The target is large ribosomal subunit protein bL9 from the Parcubacteria group, possibly a single domain of it: MKVILMQNVEDVGKKYEVKEVKDGYARNFLIVKKLAKPATKQALKWLDSQKENIEKEVEEELKKFQELASNLDDLEVQITLKVGDEGQLFESVNAQKIVEKLKEMGFDVKKSQIDLQEAIKQTGEFKVKINLEHNLEAEINLSILPEDGGIKEEI

The starting minibinder: GFSAFISAFFEFARLFRKSPKRAKRVKEKFLKELEELIKNAKNFIEEIYAKVFLKELKELIKKKKKQ

Predicted structure:
């Protein structure tokens, strides 16, 4: 009889494969142990629907990951901070500030993903690593600029 | 596993973007490794992941002329 495997079964096949097996083996072992179910017309239609749903979910997830990872790597990020009367920064740039800036730019990144050992307390150019799923990492180019309250924007 | 596959795909895509000449030299090896992952998939779900990544890799290669 034909059965749909509900998990990997050694010497029989892989999960979601349809296999022809001896009737006694199917009825008294595979089906009883819930390792397989009968490959009825209804069950095969269910299986096809599950395969289609899984394919769509996988495609969507991979597109989201690829878009995030590809657009994030080598991204130019600019943060402007106020400078005190003696040239000192009143604020430091920590992981939370970077997360907020990335969110403004359309990137949903968690604070824990930012690899920043200490808050940045000076202007300049910095490379900041962002930990991604699957032990991947992206690197942004962070520019921290002083806010010059005396310089007007050109129109 | 799935994580290894994602890592390999992302690193190839990164190499292809930054050094297309080097990426072309390793393309066939990467495609073979991906097909081996499909062949050795533990279940249908892993097979779907590998097939979708193979599709996306082929699309990335087609985009080479835009760069």
């Amino acid at each position: 009889m034909k059965v749909i495997l509900m998990q990997n079964v050694e010497d029989v096949g892989k999960k979601y494969e349809v296999k022809e097996v001896k009737d006694g083996y199917a009825r008294n072992f595979l089906i009883v142990k819930k390792l397989a179910k009968p490959a009825t017309k209804q069950a095969l239609k269910w299986l096809d629907s599950q395969k289609e749903n899984i394919e769509k979910e996988v495609e969507e997830e991979l597109k989201k990951f690829q878009e995030l990872a590809s657009n994030l790597d080598d991204l130019e990020v600019q943060i402007t901070l106020k400078v005190g009367d003696e040239g000192q920064l009143f604020e430091s740039v920590n992981a939370q500030k970077i997360v907020e800036k990335l969110k403004e730019m359309g990137f949903d990144v968690k604070k824990s993903q930012i690899d920043l050992q200490e808050a940045i307390k000076q202007t300049g150019e910095f490379k900041v690593k962002i930990n991604l799923e699957h032990n991947l990492e992206a690197e942004i180019n962070l520019s921290i600029l002083p806010e010059d309250g005396g310089i007007k924007e050109e129109i | 596993g799935f994580s290894a596959f994602i890592s390999a795909f992302f690193e190839f895509a990164r190499l292809f973007r930054k050094s297309p000449k080097r990426a072309k030299r390793v393309k066939e090896k990467f495609l073979k490794e991906l097909e081996e992952l499909i062949k050795n998939a533990k279940n249908f779900i892993e097979e779907i992941y590998a097939k979708v990544f193979l599709k996306e890799l082929k699309e990335l290669i087609k985009k080479k002329k835009k760069q």

All the structures and outcomes described here came from a model, and none was checked by experiment.

## Trial 1

The binder received S3->L + R14->E + V52->S. S3 had hydrogen-bonded to target H134, R14 had formed a salt bridge with target D73, and V52 had rested against target V58 and E59.

Predicted binding was weaker, and the starting sequence remained the working design. The model could not place the variant reliably. Plausibly, glutamate repelled D73 and serine left the hydrophobic V58 poorly covered.

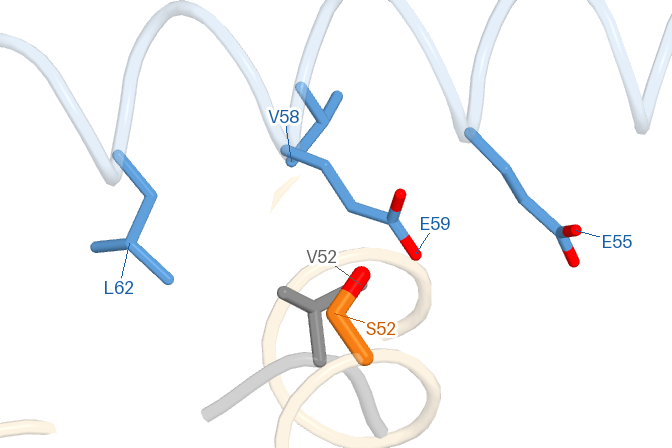
V52->S beside target E55, V58, E59 and L62, with the old side chain gray, the new one orange and the target's residues blue. Throughout, dashed lines are the polar contacts of just the one model drawn; some don't hold up in repeat predictions, and the text doesn't count them.

## Trial 2

Next came F10->T + K18->H + E56->D. F10 had packed against target A69 and L136, K18 had paired with target D73 and D74, and E56 had only grazed target K63 and Q66.

By the model, this variant was less likely to bind, and it was dropped. Its position on the target was uncertain. Threonine offers far less nonpolar surface than phenylalanine, and a mostly neutral histidine is a poor partner for aspartates, so either could have contributed.

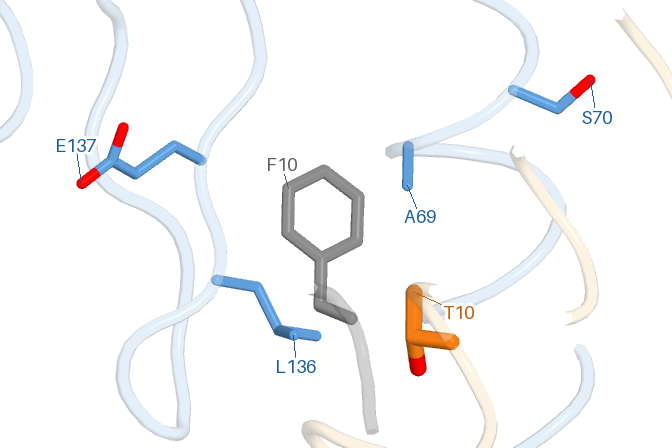
F10->T with target A69, S70, L136 and E137.

## Trial 3

This trial combined I6->L + A41->W + I48->H. I6 had touched target F65 and H134, the backbone of loop residue A41 had hydrogen-bonded to target K14, and I48 had lain across target I54, E55 and V58.

The predicted effect was negative, and nothing was kept. No dependable complex emerged. I suspect the polar histidine suited I54 and V58 poorly, though a bulky tryptophan in the loop could also have interfered.

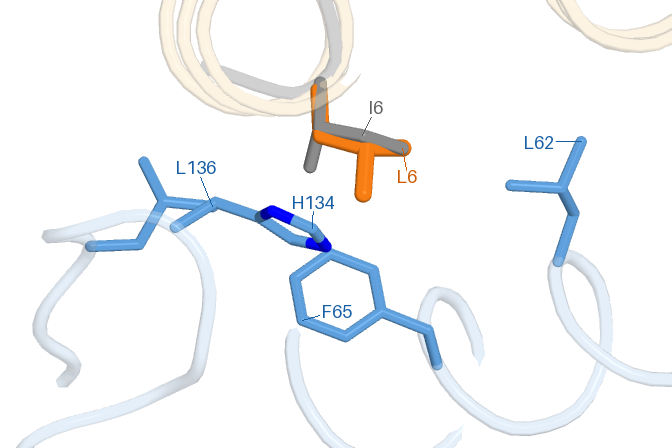
I6->L laid onto the earlier design's pose, near target L62, F65, H134 and L136.

## Trial 4

In I6->T + I45->Q + F53->W, all the original residues were hydrophobic contacts: I6 with target F65 and H134, I45 with target I54, and F53 with target L62.

The modelled interaction got weaker, so the working design stood. With no trustworthy pose to inspect, I can only infer that making the isoleucines polar cost packing, or that tryptophan was too large beside L62.

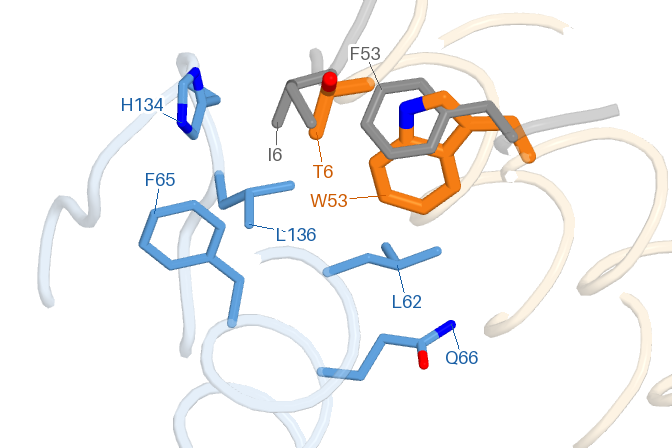
I6->T + F53->W with target L62, F65, Q66, H134 and L136.

## Trial 5

The swaps were N40->L + E56->K. N40, in the second helix, had no consistent contact with the target, while E56, in the third, brushed target K63 and Q66.

The model judged the variant less likely to bind, and it was set aside. It had no well-defined placement. Lysine may have been repelled by K63, although an effect of L40 on the binder's own fold cannot be excluded.

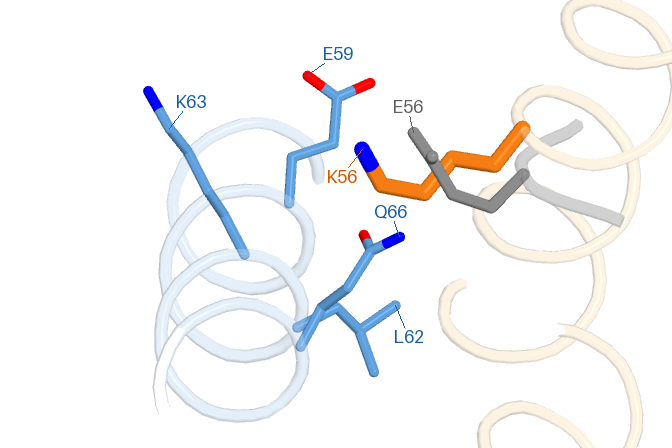
E56->K near target E59, L62, K63 and Q66.

## Trial 6

Here the pair was A4->E + E56->M. A4 had made no lasting contact with the target, and E56 still sat at the fringe of target K63 and Q66.

Predicted binding was stronger, and this became the working design. E4 stayed clear of the target, but M56 packed against target L62, K63 and Q66. Methionine is flexible and uncharged, which probably let it settle on the leucine and the aliphatic stems of the other residues, though the swap was never tested alone.

The first helix also rearranged its contacts. Binder F10 reached target Q66, E11 met target L136, and R14 packed against target D73, while S3 lost target H134 and I6 lost target F65.

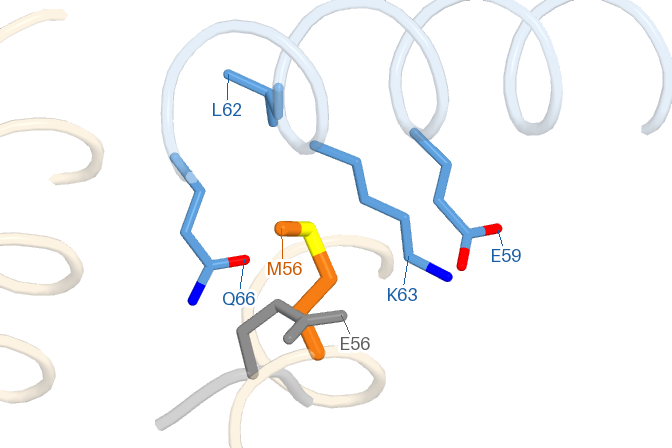
E56->M near target E59, L62, K63 and Q66.

## Trial 7

The working design then took F30->Y + F53->L + K55->D. F30 had no regular target contact, F53 leaned on target L62, and K55 both packed and formed a salt bridge with target E59.

The modelled interaction got stronger, and all three swaps were carried forward. L53 kept the contact with L62, whereas Y30 and D55 held none with the target. Elsewhere, binder Y49 gained a hydrogen bond to target E61, and binder E11 left target L136. Binder E59 lost its salt bridge with target K63 but also escaped the like charge of target E59.

Leucine may have let the third helix seat better. The salt bridge from position 55 was evidently dispensable, which does not mean that removing it helped.

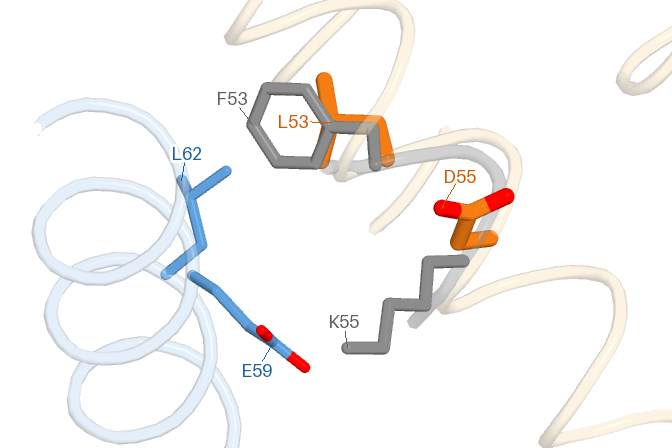
F53->L + K55->D beside target E59 and L62.

## Trial 8

Y49->F + V52->F altered the middle of the third helix. Y49 had covered target V58 and L62 while hydrogen-bonding to target E61, and V52 had nestled against target V58, E59 and L62.

The predicted effect was strongly negative, and both swaps were discarded. The model found no convincing arrangement of the chains. Phenylalanine at 49 lacks the hydroxyl needed for the bond to E61, and at 52 it may have overfilled a space that suited valine.

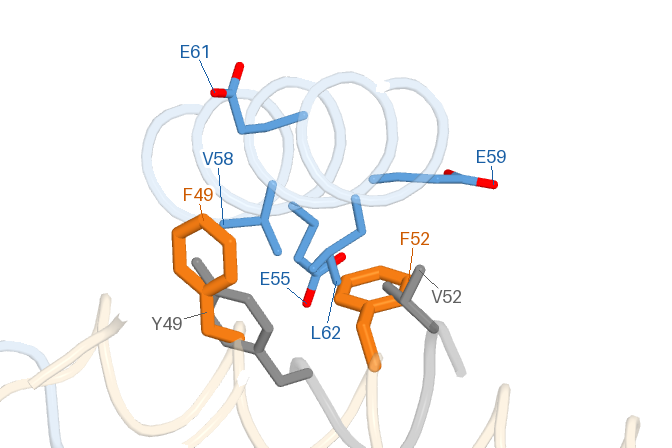
Y49->F + V52->F with target E55, V58, E59, E61 and L62.

## Trial 9

F9->I + F44->N replaced aromatic rings on separate helices. F9 had packed against target Q66, and F44 against target Y16, K51 and I54.

Predicted binding was much weaker, leaving the working design unchanged. The variant could not be positioned with confidence. Isoleucine may have fallen short of Q66, or polar asparagine may have suited the surface around Y16 poorly; the trial could not separate these.

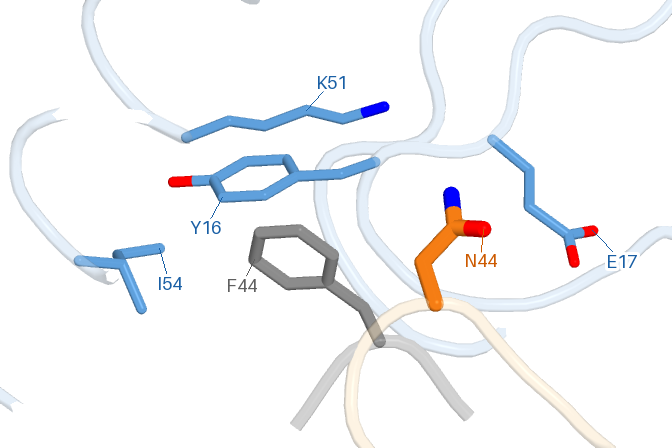
F44->N laid onto the earlier design's pose, beside target Y16, E17, K51 and I54.

## Trial 10

The next set was S7->D + F44->A + L53->D. S7 had lightly touched target H134 and L136, F44 had lain against target Y16, K51 and I54, and L53 had met target L62.

This variant was far less likely to bind, by the model, and was not kept. Again the pose was unreliable. Burying aspartate against a leucine is costly, and that risk arose at both 7 and 53, so the result said little about alanine at 44.

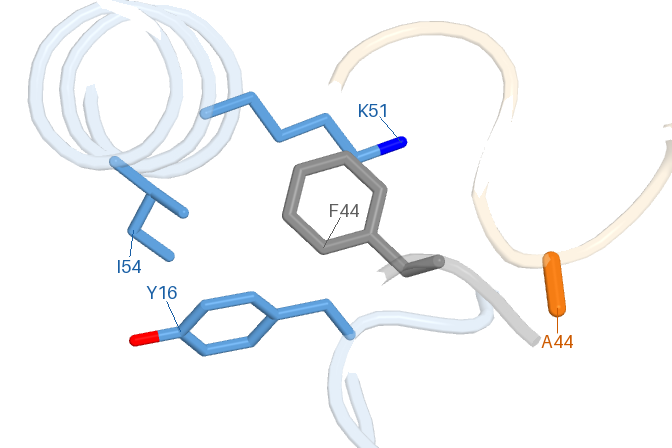
F44->A laid onto the earlier design's pose, beside target Y16, K51 and I54.

## Trial 11

I6->N + M56->W followed. I6 had rested on target H134, and M56 on target L62, K63 and Q66.

The modelled interaction got much weaker, and the swaps were abandoned. No clear binding geometry was predicted. A rigid indole may not have fitted where methionine could bend, and asparagine would have removed nonpolar surface from beside H134.

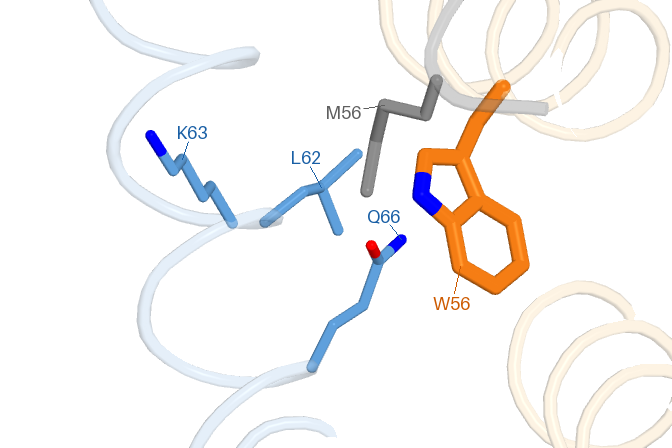
M56->W near target L62, K63 and Q66.

## Trial 12

The swaps were N43->D + D55->R. Neither N43, in the loop before the third helix, nor D55 had been in sustained contact with the target.

The predicted effect was positive, and the variant became the working design. D43 made no stable contact, but R55 formed salt bridges with target E55 and E59. The likeliest explanation is that a long, positive side chain had replaced a negative one facing these glutamates, although D43 may have contributed indirectly.

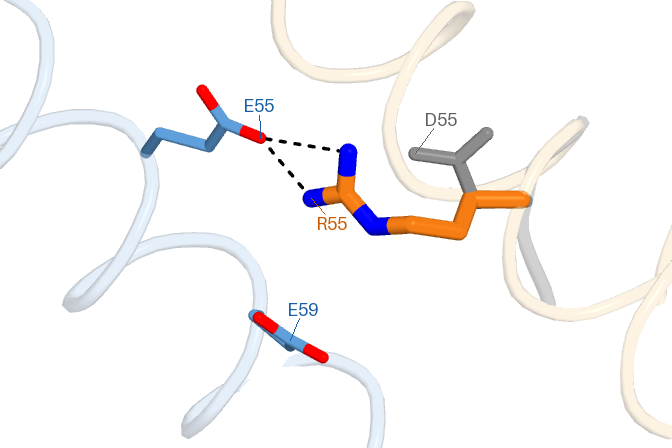
D55->R beside target E55 and E59, with the old binder laid onto the new pose.

## Trial 13

This trial paired E46->A + L53->I. E46 had not engaged the target, and L53 had packed against target L62.

Predicted binding was weaker, so neither swap stayed. A46 remained out of contact, I53 still touched L62, and binder I48 even picked up target I54. These contacts did not explain the decline. Isoleucine's branch near the backbone may have suited the helix less well than leucine did.

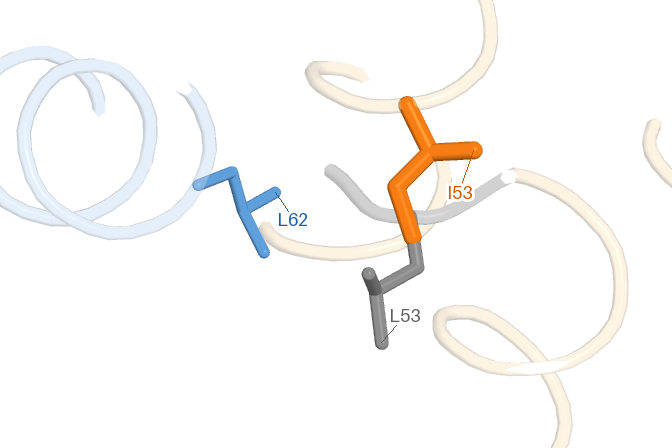
L53->I against target L62.

## Trial 14

Next was K24->M + K32->E + F44->P. The lysines, both in the second helix, had no persistent target contacts, while F44 had touched target Y16, K51 and I54.

By the model, the variant was more likely to bind, and it replaced the working design. M24 and E32 remained off the interface, and P44 packed against target Y16 and E17. Binder F10 gained target L62, I45 gained target I54, and I48 gained target K51.

Proline is well tolerated at the start of a helix, and its compact ring may have let its neighbours take over the surface that F44 had covered. A large aromatic was therefore not required here, though the lysine swaps may share the credit.

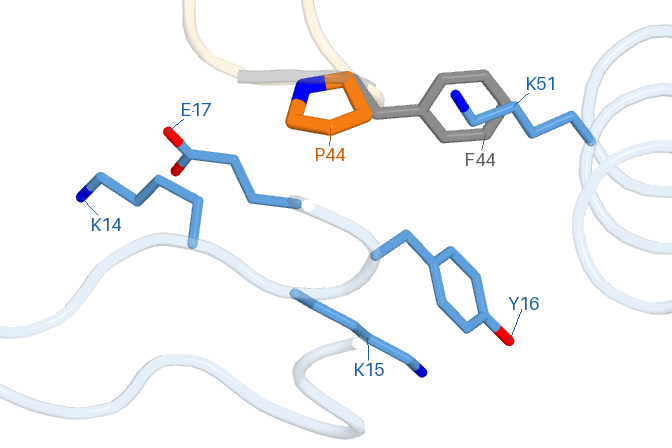
F44->P near target K14, K15, Y16, E17 and K51, with the old binder laid onto the new pose.

## Trial 15

The combination was K21->E + A23->F + L53->I. K21 and A23 had no regular contact with the target, and L53 still lay against target L62.

The modelled interaction got weaker, and the working design was retained. E21 and F23 did not engage the target, and I53 kept L62, but binder I48 lost target V58 and binder V52 lost target L62. Isoleucine at 53 had now accompanied a decline twice, with different partners, which suggested without proving that leucine fitted better.

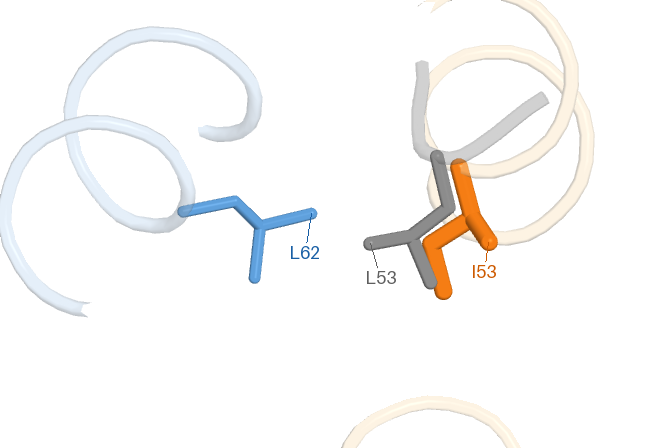
L53->I beside target L62.

## Trial 16

The binder received S3->T + P44->R + Y49->L. S3 had skimmed target H134 and N135, P44 had packed against target Y16 and E17, and Y49 had covered target V58 and L62 and hydrogen-bonded to target E61.

The predicted effect was strongly negative, and the swaps were dropped. The model could not settle on a pose. Leucine, like phenylalanine earlier, could not bond to E61, and arginine at 44 may have been unwelcome near the target's lysines.

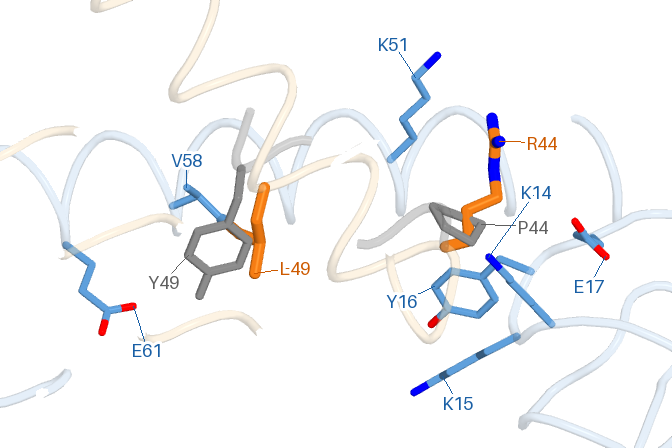
P44->R + Y49->L with target K14, K15, Y16, E17, K51, V58 and E61.

## The final design

The best design overall came from trial 14. It had a confidently modelled interface and much stronger predicted binding than the start. It carried A4->E + K24->M + F30->Y + K32->E + N43->D + F44->P + F53->L + K55->R + E56->M.

Its sequence: GFSEFISAFFEFARLFRKSPKRAMRVKEKYLEELEELIKNAKDPIEEIYAKVLLRMLKELIKKKKKQ

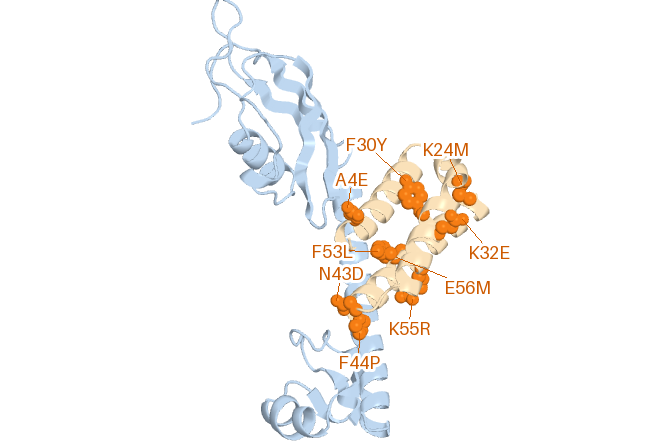
The whole final complex, with the target pale blue, the binder pale orange and the side chains that differ from the start as orange spheres.

## What the target wants

The predictions favored a mainly hydrophobic face on the binder's third helix, with I45, I48, Y49, V52, L53 and M56 running along target I54, V58 and L62. Shape appeared to matter: small valine at 52, leucine at 53, flexible methionine at 56, and tyrosine at 49 with its hydroxyl on target E61. At the head of this helix, a compact proline at 44 suited target Y16 and E17.

On the first helix, the favored designs kept I6 against target H134, F9 against target Q66, and F10 among target L62, F65, Q66 and L136, with S7 bonding to the backbone of target H134. Positive side chains matched the acidic patches: binder R14, R17 and K18 at target D73 and D74, and binder R55 at target E55 and E59.

The model disfavored variants that put polar or charged residues on the hydrophobic face, added bulky aromatics at 52, 53 or 56, removed the hydroxyl at 49, or gave up positive charge opposite target D73. Because every trial changed more than one residue, these preferences are inferences from combined swaps.